# Fitting a nanobody to the strand and loops of ThiS

Carboxylates and exposed backbone groups need polar partners when they leave water, while hydrophobic side chains need a close-fitting cover. This site on ThiS, a thiamine biosynthesis protein from the Bacteroidota/Chlorobiota group, set both demands side by side for a 122-residue nanobody.

Target sequence: MNIKINGEILELNEKTNLSEFVTHRLNGKEPRGIAVALNDMIIPKSKWNETILSENDNVEIVHAVQGG

Starting nanobody: QVQLQESGGGLVQAGGSLRLSCAASGNIPRIRIMGWYRQAPGKEREFVASISRSGRTQYADSVKGRFTISRDNAKNTVYLQMNSLKPEDTAVYYCAVIASRSSSDRDLYVYWGQGTQVTVSS

Structure prediction before any mutation:
């Protein structure tokens, strides 16, 4: 299946949740200071493990900043 | 820096309406997505609605048909019209924006407001 990640098309061969996806994308580094938007919805880290990626999903890994 | 200020919360009886506003101020070159999230006591923050710069909207299933999101790009302000309110809508409502500091999609930032309380009594 195909998804979009920060504007790039990526083919996934198997069912993948956000936690696995982010871990792989960050090469195992801690996801500190980042947030994830899926189809224009920010998904909290506590929900990443239960959030399954689907065909044509738009994923954005963004910097998390507290409002001033 | 960037600040988000929510307003419009309060106490309302079930079946009533409220309109929330969130104005973004500071140095925000380009806001791509504006949205609303809510957190009830003892629960995790959940998605309510979002709107893109072009006007494309998303809604949580629990609010579809009752809530309407809109934005004024000139004022960097997002609104949430909440109709037919239910006690389960009681929560602190937070606005959030995803903004780019450049033309690159790789330089995206998310900013959160401090929240406004909405209480719906039966």

All structures and binding effects here, however plausible, were computed rather than measured. Numbering runs sequentially along each chain, without an antibody scheme. Each variant was compared with its parent, the best design up to that point, and swaps were carried forward only where stated.

## CDR2 and CDR3 on neighboring surfaces

The binder's Ser50, in CDR2, hydrogen-bonded to the backbone of target Asp40. Introducing Ser50→Leu brought a large decline in predicted binding, and the complex could not be modelled reliably. Leucine has no hydroxyl, so the swap probably cost that bond while forcing bulk against the target's loop.

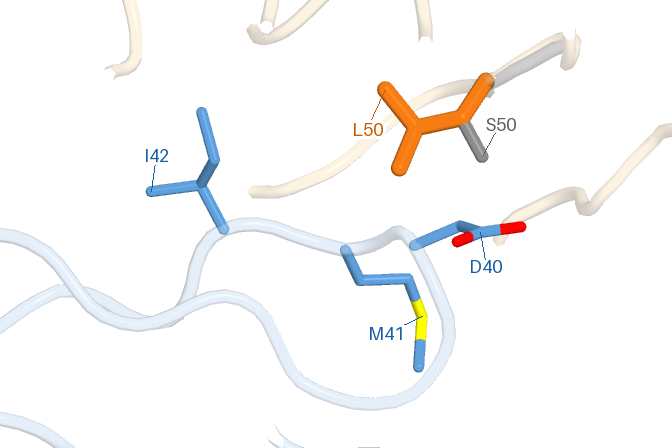
Ser50→Leu laid onto the parent's pose near target Asp40, Met41 and Ile42, with the old side chain gray, the new one orange and target residues blue. Throughout, dashed lines are the polar contacts of just the one model drawn; the text goes by what most predictions agree on, which may be fewer bonds.

In CDR3, Tyr109→Gln replaced a ring that rested against target His63 and Val65. The model said this weakened the interface, and it found no convincing placement for the variant. A flexible amide may be a poor substitute for a broad aromatic face.

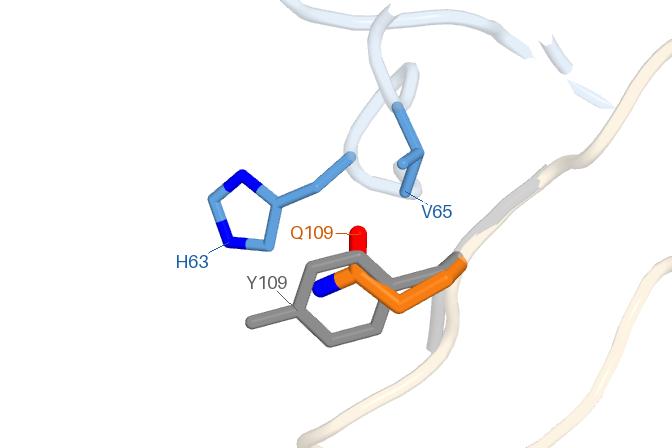
Tyr109→Gln beside target His63 and Val65.

Tyr109→Leu, at the same ring, came paired with Val110→Ser. The binder's Val110 nestled against target Ile42, Val62 and Ala64, while its backbone hydrogen-bonded to those of His63 and Val65. The pair seemed to diminish predicted affinity sharply, leaving the binding arrangement uncertain. Lost nonpolar surface was a likely cause, though this variant alone could not divide the blame.

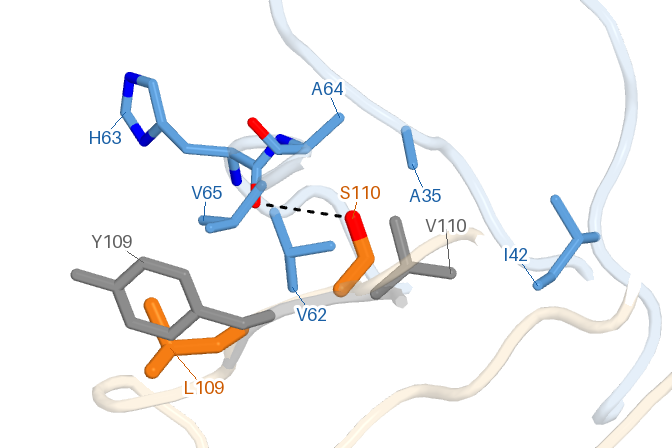
Tyr109→Leu and Val110→Ser with target Ile42 and Val62 through Val65.

Gln58→Leu and Ala96→Gly altered binder residues that only grazed target Asn39 and Ile42, respectively. Together, these changes decreased the nanobody's computed affinity. Leu58 settled against target Met41, while Gly96 made no lasting contact. The new packing may have been outweighed by the loss of an amide, or by glycine loosening the base of CDR3.

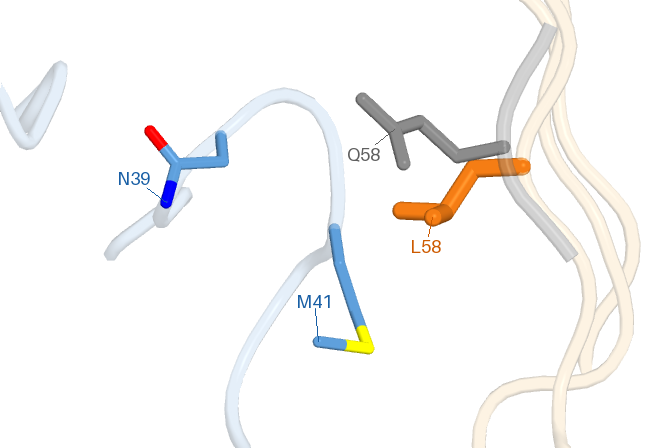
Gln58→Leu near target Asn39 and Met41.

Ala96→Pro changed that same light contact with Ile42, and Tyr111→Thr removed a binder ring lying on target Val65. With both introduced, predicted binding fell steeply, and no dependable pose emerged. Proline could have distorted the strand entering CDR3, or threonine could have left Val65 poorly covered.

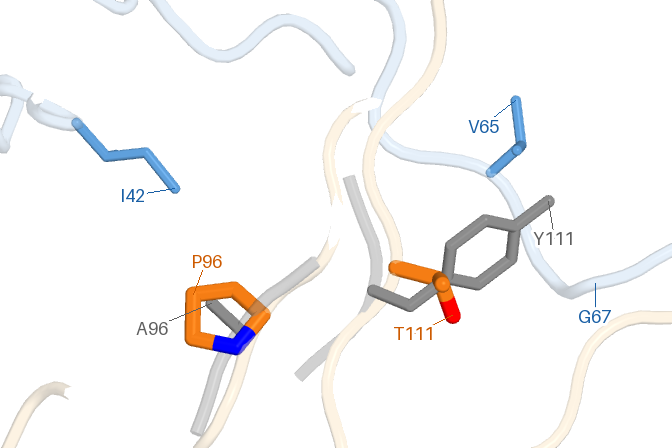
Ala96→Pro and Tyr111→Thr with target Ile42, Val65 and Gly67.

Tyr109→Leu then appeared alone, replacing the ring on target His63 and Val65. According to the model, it weakened the interface, and the nanobody's placement was again doubtful. Hydrophobicity alone apparently could not stand in for tyrosine. The decline was smaller than when Val110→Ser accompanied it, suggesting that serine had done additional harm.

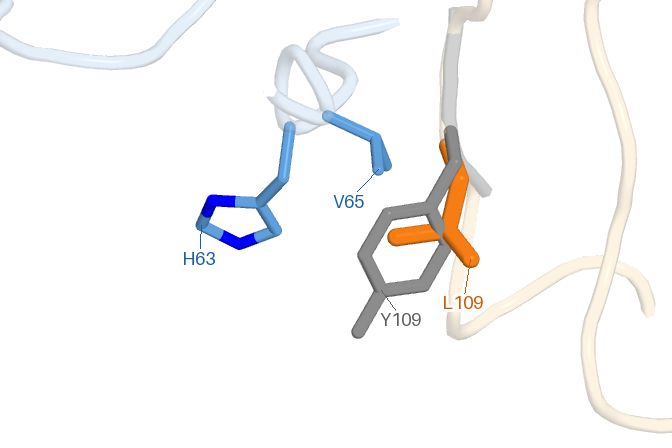
Tyr109→Leu beside target His63 and Val65.

Val110→Ile added a carbon to the binder side chain facing target Ile42, Val62 and Ala64. The swap appeared to diminish modelled affinity. Isoleucine kept the same neighbors and backbone hydrogen bonds, so the contacts did not explain the loss. A subtle mismatch in shape was one possibility.

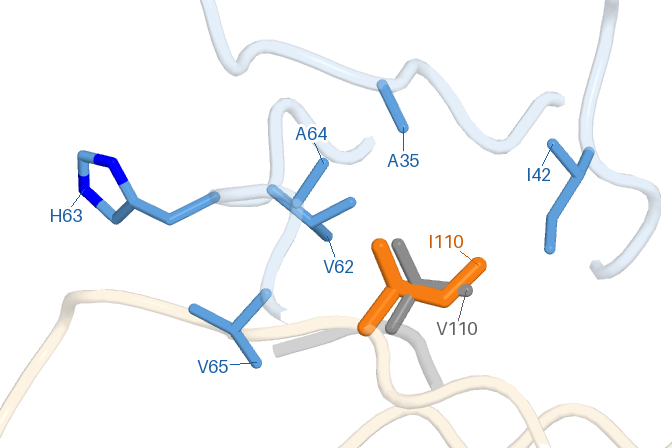
Val110→Ile among target Ala35, Ile42, Val62 and Ala64.

## Around the target's Asp40

Arg56→Tyr changed a CDR2 residue that only brushed target Asp40. This change within the binder decreased its predicted affinity. Tyrosine touched Asp40 just as lightly, and binder Asp107 gained a contact with target His63. Because charges attract without close packing, arginine may have been helping near this acidic patch.

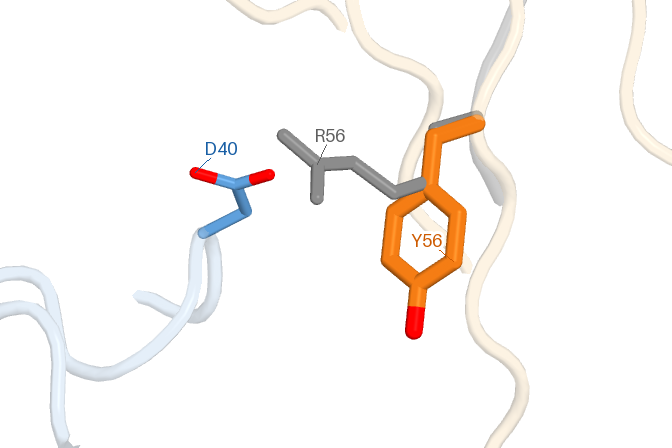
Arg56→Tyr near target Asp40.

In CDR1, Ile33→Val shortened a side chain that lay against the same Asp40. Introducing it gave an improvement in predicted binding. Valine still touched Asp40, so the contacts offered no clear reason, although a smaller hydrophobic group might leave the carboxylate more room for polar partners. This variant became the parent.

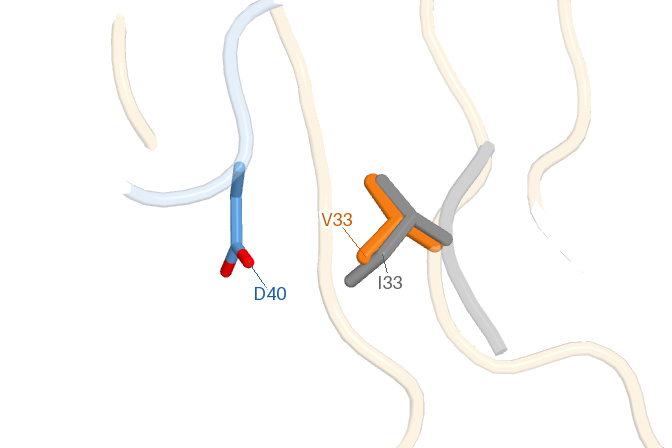
Ile33→Val beside target Asp40.

## The target's strand and the acidic patch beside it

On the Val33 parent, Tyr109→Leu and Val110→Asn changed the binder residues covering target Ile42 and the stretch from Val62 to Val65. The combination seemed to reduce computed affinity greatly, and it yielded no trustworthy complex. Leucine at 109 had already fared poorly, and asparagine, like serine before it, probably added the cost of a polar group in nonpolar surroundings.

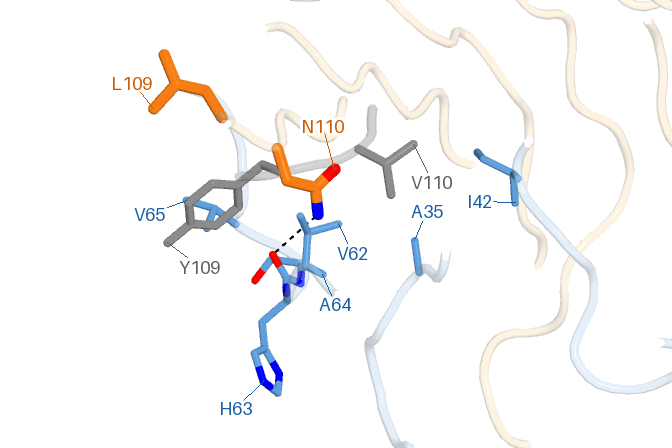
Tyr109→Leu and Val110→Asn with target Ile42 and Val62 through Val65.

Arg32→Tyr came with Ser52→Leu. In the parent, binder Arg32 formed salt bridges with target Asp40 and Glu60, while Ser52 skimmed Asp40. The changes greatly decreased the binder's predicted affinity. Tyr32 held no stable contact, and Leu52 pressed on Asp40. Binder Ser50 also lost its hydrogen bond to Asp40, and Leu108 its contact with Glu60. Removing a positive partner while crowding a carboxylate with hydrocarbon was a plausible cause, but neither swap was tested alone.

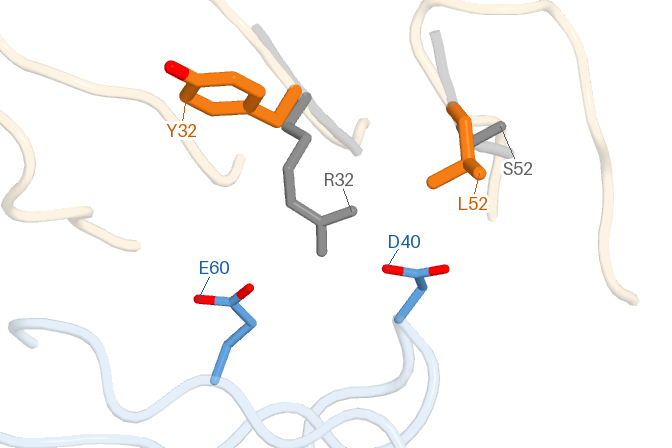
Arg32→Tyr and Ser52→Leu near target Asp40 and Glu60.

Ser50→Gln lengthened the binder residue bonded to the Asp40 backbone. Its companion, Leu108→Tyr, altered a residue that leaned on target Glu60 and Val62 and paired backbone to backbone with His63. Introducing both produced a large drop in expected binding, with no well-defined pose. Either larger side chain might have been too bulky, and tight space at position 50 would also fit the earlier leucine result.

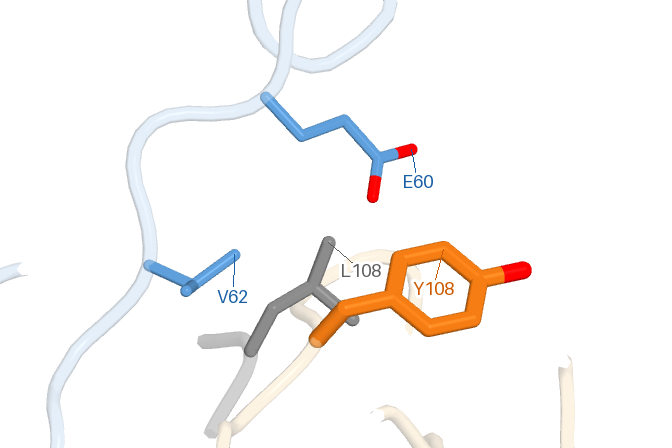
Leu108→Tyr beside target Glu60 and Val62.

Gln58→Asn and Val110→Met involved separate parts of the interface. Binder Gln58 by now hydrogen-bonded to the backbone of target Asn39, and Val110 still met Ile42, Val62 and Ala64. The model said the pair left the interface about as strong as before, so the parent stayed.

The pose shifted, however. Asn58 touched target Met41 and bonded to the Ile42 backbone, while Met110 kept its backbone bonds and traded Val62 for Ala35. Binder Val33 reached target Ile42, and Phe47 moved from Met41 to Ile42 and Pro44. Hydrogen bonds from binder Tyr37 to Ile42 and from binder Glu44 to Ser46 disappeared. The gains and losses presumably cancelled.

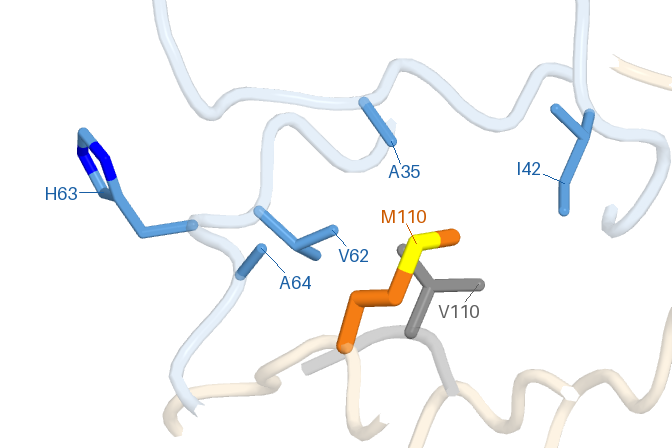
Val110→Met among target Ala35, Ile42, Val62 and Ala64.

Tyr109→Ile put a branched aliphatic group in place of the binder's ring on target His63 and Val65. It seemed to lower predicted affinity. Isoleucine retained Val65 but lost His63, which supported the idea that tyrosine's flat ring suited this surface better.

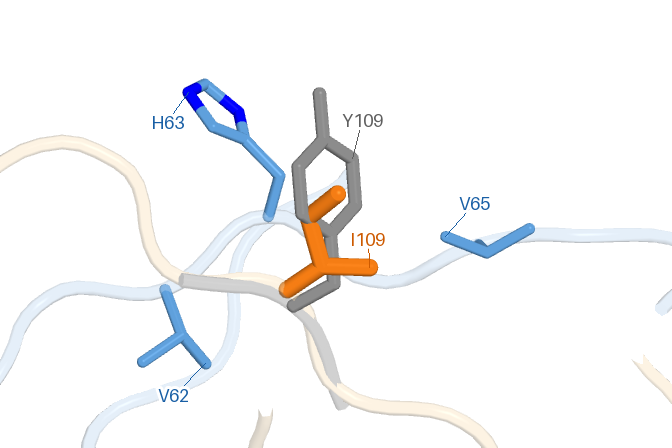
Tyr109→Ile with target Val62, His63 and Val65.

Val110→Leu lengthened the binder side chain on target Ile42, Val62 and Ala64, moving its branch one carbon outward. This change increased the binder's computed affinity. Leucine kept the backbone bonds to His63 and Val65 but packed only against Ile42, which binder Trp112 no longer touched. Such thinning of contacts did not explain the gain. Since its isomer isoleucine had fared worse, leucine's shape probably mattered more than its size. Leu110 joined Val33 in the parent.

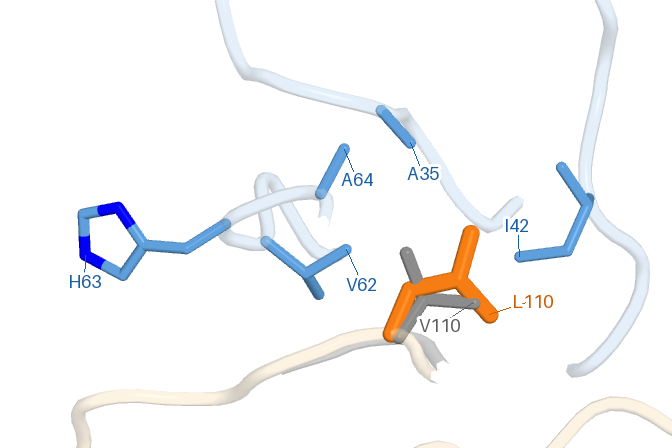
Val110→Leu among target Ala35, Ile42, Val62 and Ala64.

## The CDR2 rim and the CDR3 contacts

Arg53→Ser changed a binder residue with no persistent target contact, and Gln58→Asn shortened the amide bonded to the backbone of target Asn39. Introducing the two improved predicted binding. Ser53 likewise made no lasting contact, Asn58 kept the bond, and binder Ser50 gained packing against Asp40. The shorter amide may have let CDR2 sit closer, but neither swap could be credited separately. Both were carried forward.

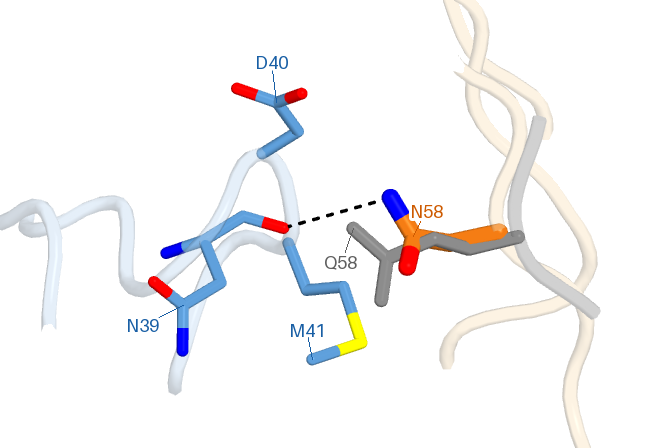
Gln58→Asn near target Asn39, Asp40 and Met41.

Tyr109→Met and Leu110→Ile replaced the binder's ring on target His63 and Val65 and its leucine on Ile42. The model judged the interface much weaker. Met109 kept tyrosine's partners, and Ile110 added Val62 and Ala64 with its backbone bonds intact. Elsewhere, binder Ile98 lost target Ile42, and Asp107 lost His63. CDR3 may have seated less well overall, consistent with earlier results for removing the ring or placing isoleucine at 110.

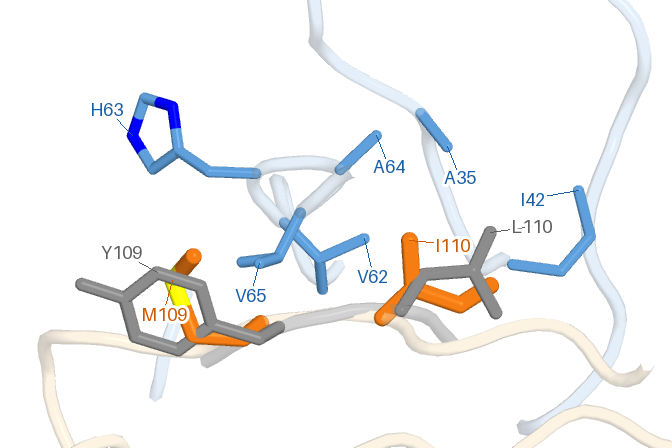
Tyr109→Met and Leu110→Ile with target Ile42 and Val62 through Val65.

## The interface as a whole

The best design carried Ile33→Val, Arg53→Ser, Gln58→Asn and Val110→Leu. Its predicted binding was far better than that of the starting nanobody, and its interface was modelled with confidence.

Final nanobody: QVQLQESGGGLVQAGGSLRLSCAASGNIPRIRVMGWYRQAPGKEREFVASISSSGRTNYADSVKGRFTISRDNAKNTVYLQMNSLKPEDTAVYYCAVIASRSSSDRDLYLYWGQGTQVTVSS

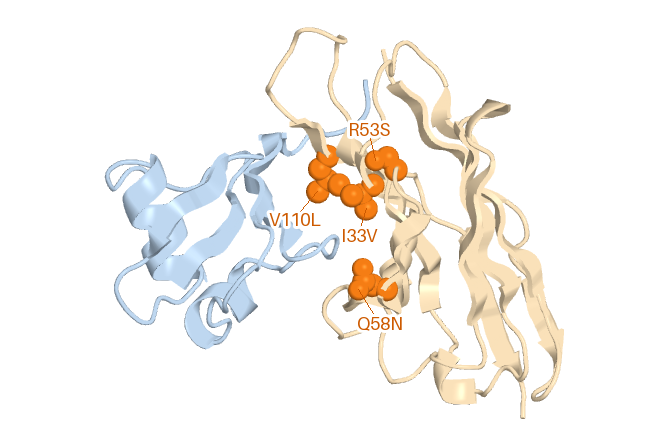
The whole final complex, with the target pale blue, the binder pale orange and side chains that differ from the start as orange spheres.

Along the target's strand, the predictions favored a CDR3 whose backbone paired with His63 and Val65 through binder positions 108 and 110. They preferred tyrosine at 109 to every replacement tried, and leucine at 110 to valine or isoleucine. Binder Leu108 and Tyr111 extended this cover, while Tyr37, Phe47 and Ile98 met target Met41 or Ile42, and Glu44 bonded to Ser46. Those last four binder positions were never varied.

Around the acidic patch, the favored binder kept positive charge at 32, bridging target Asp40 and Glu60, and at nearby 56. It otherwise used compact residues: valine at 33, and serine at 50 and asparagine at 58 to hydrogen-bond with the loop's backbone. Asn58 improved the prediction only in a variant that also carried Ser53.

The predictions argued against bulk at 50, loss of the ring at 109 and isoleucine at 110. With less certainty, because the swaps came in pairs, they also disfavored polar side chains at 110, glycine or proline at 96, and giving up Arg32 while adding hydrocarbon beside the target's Asp40.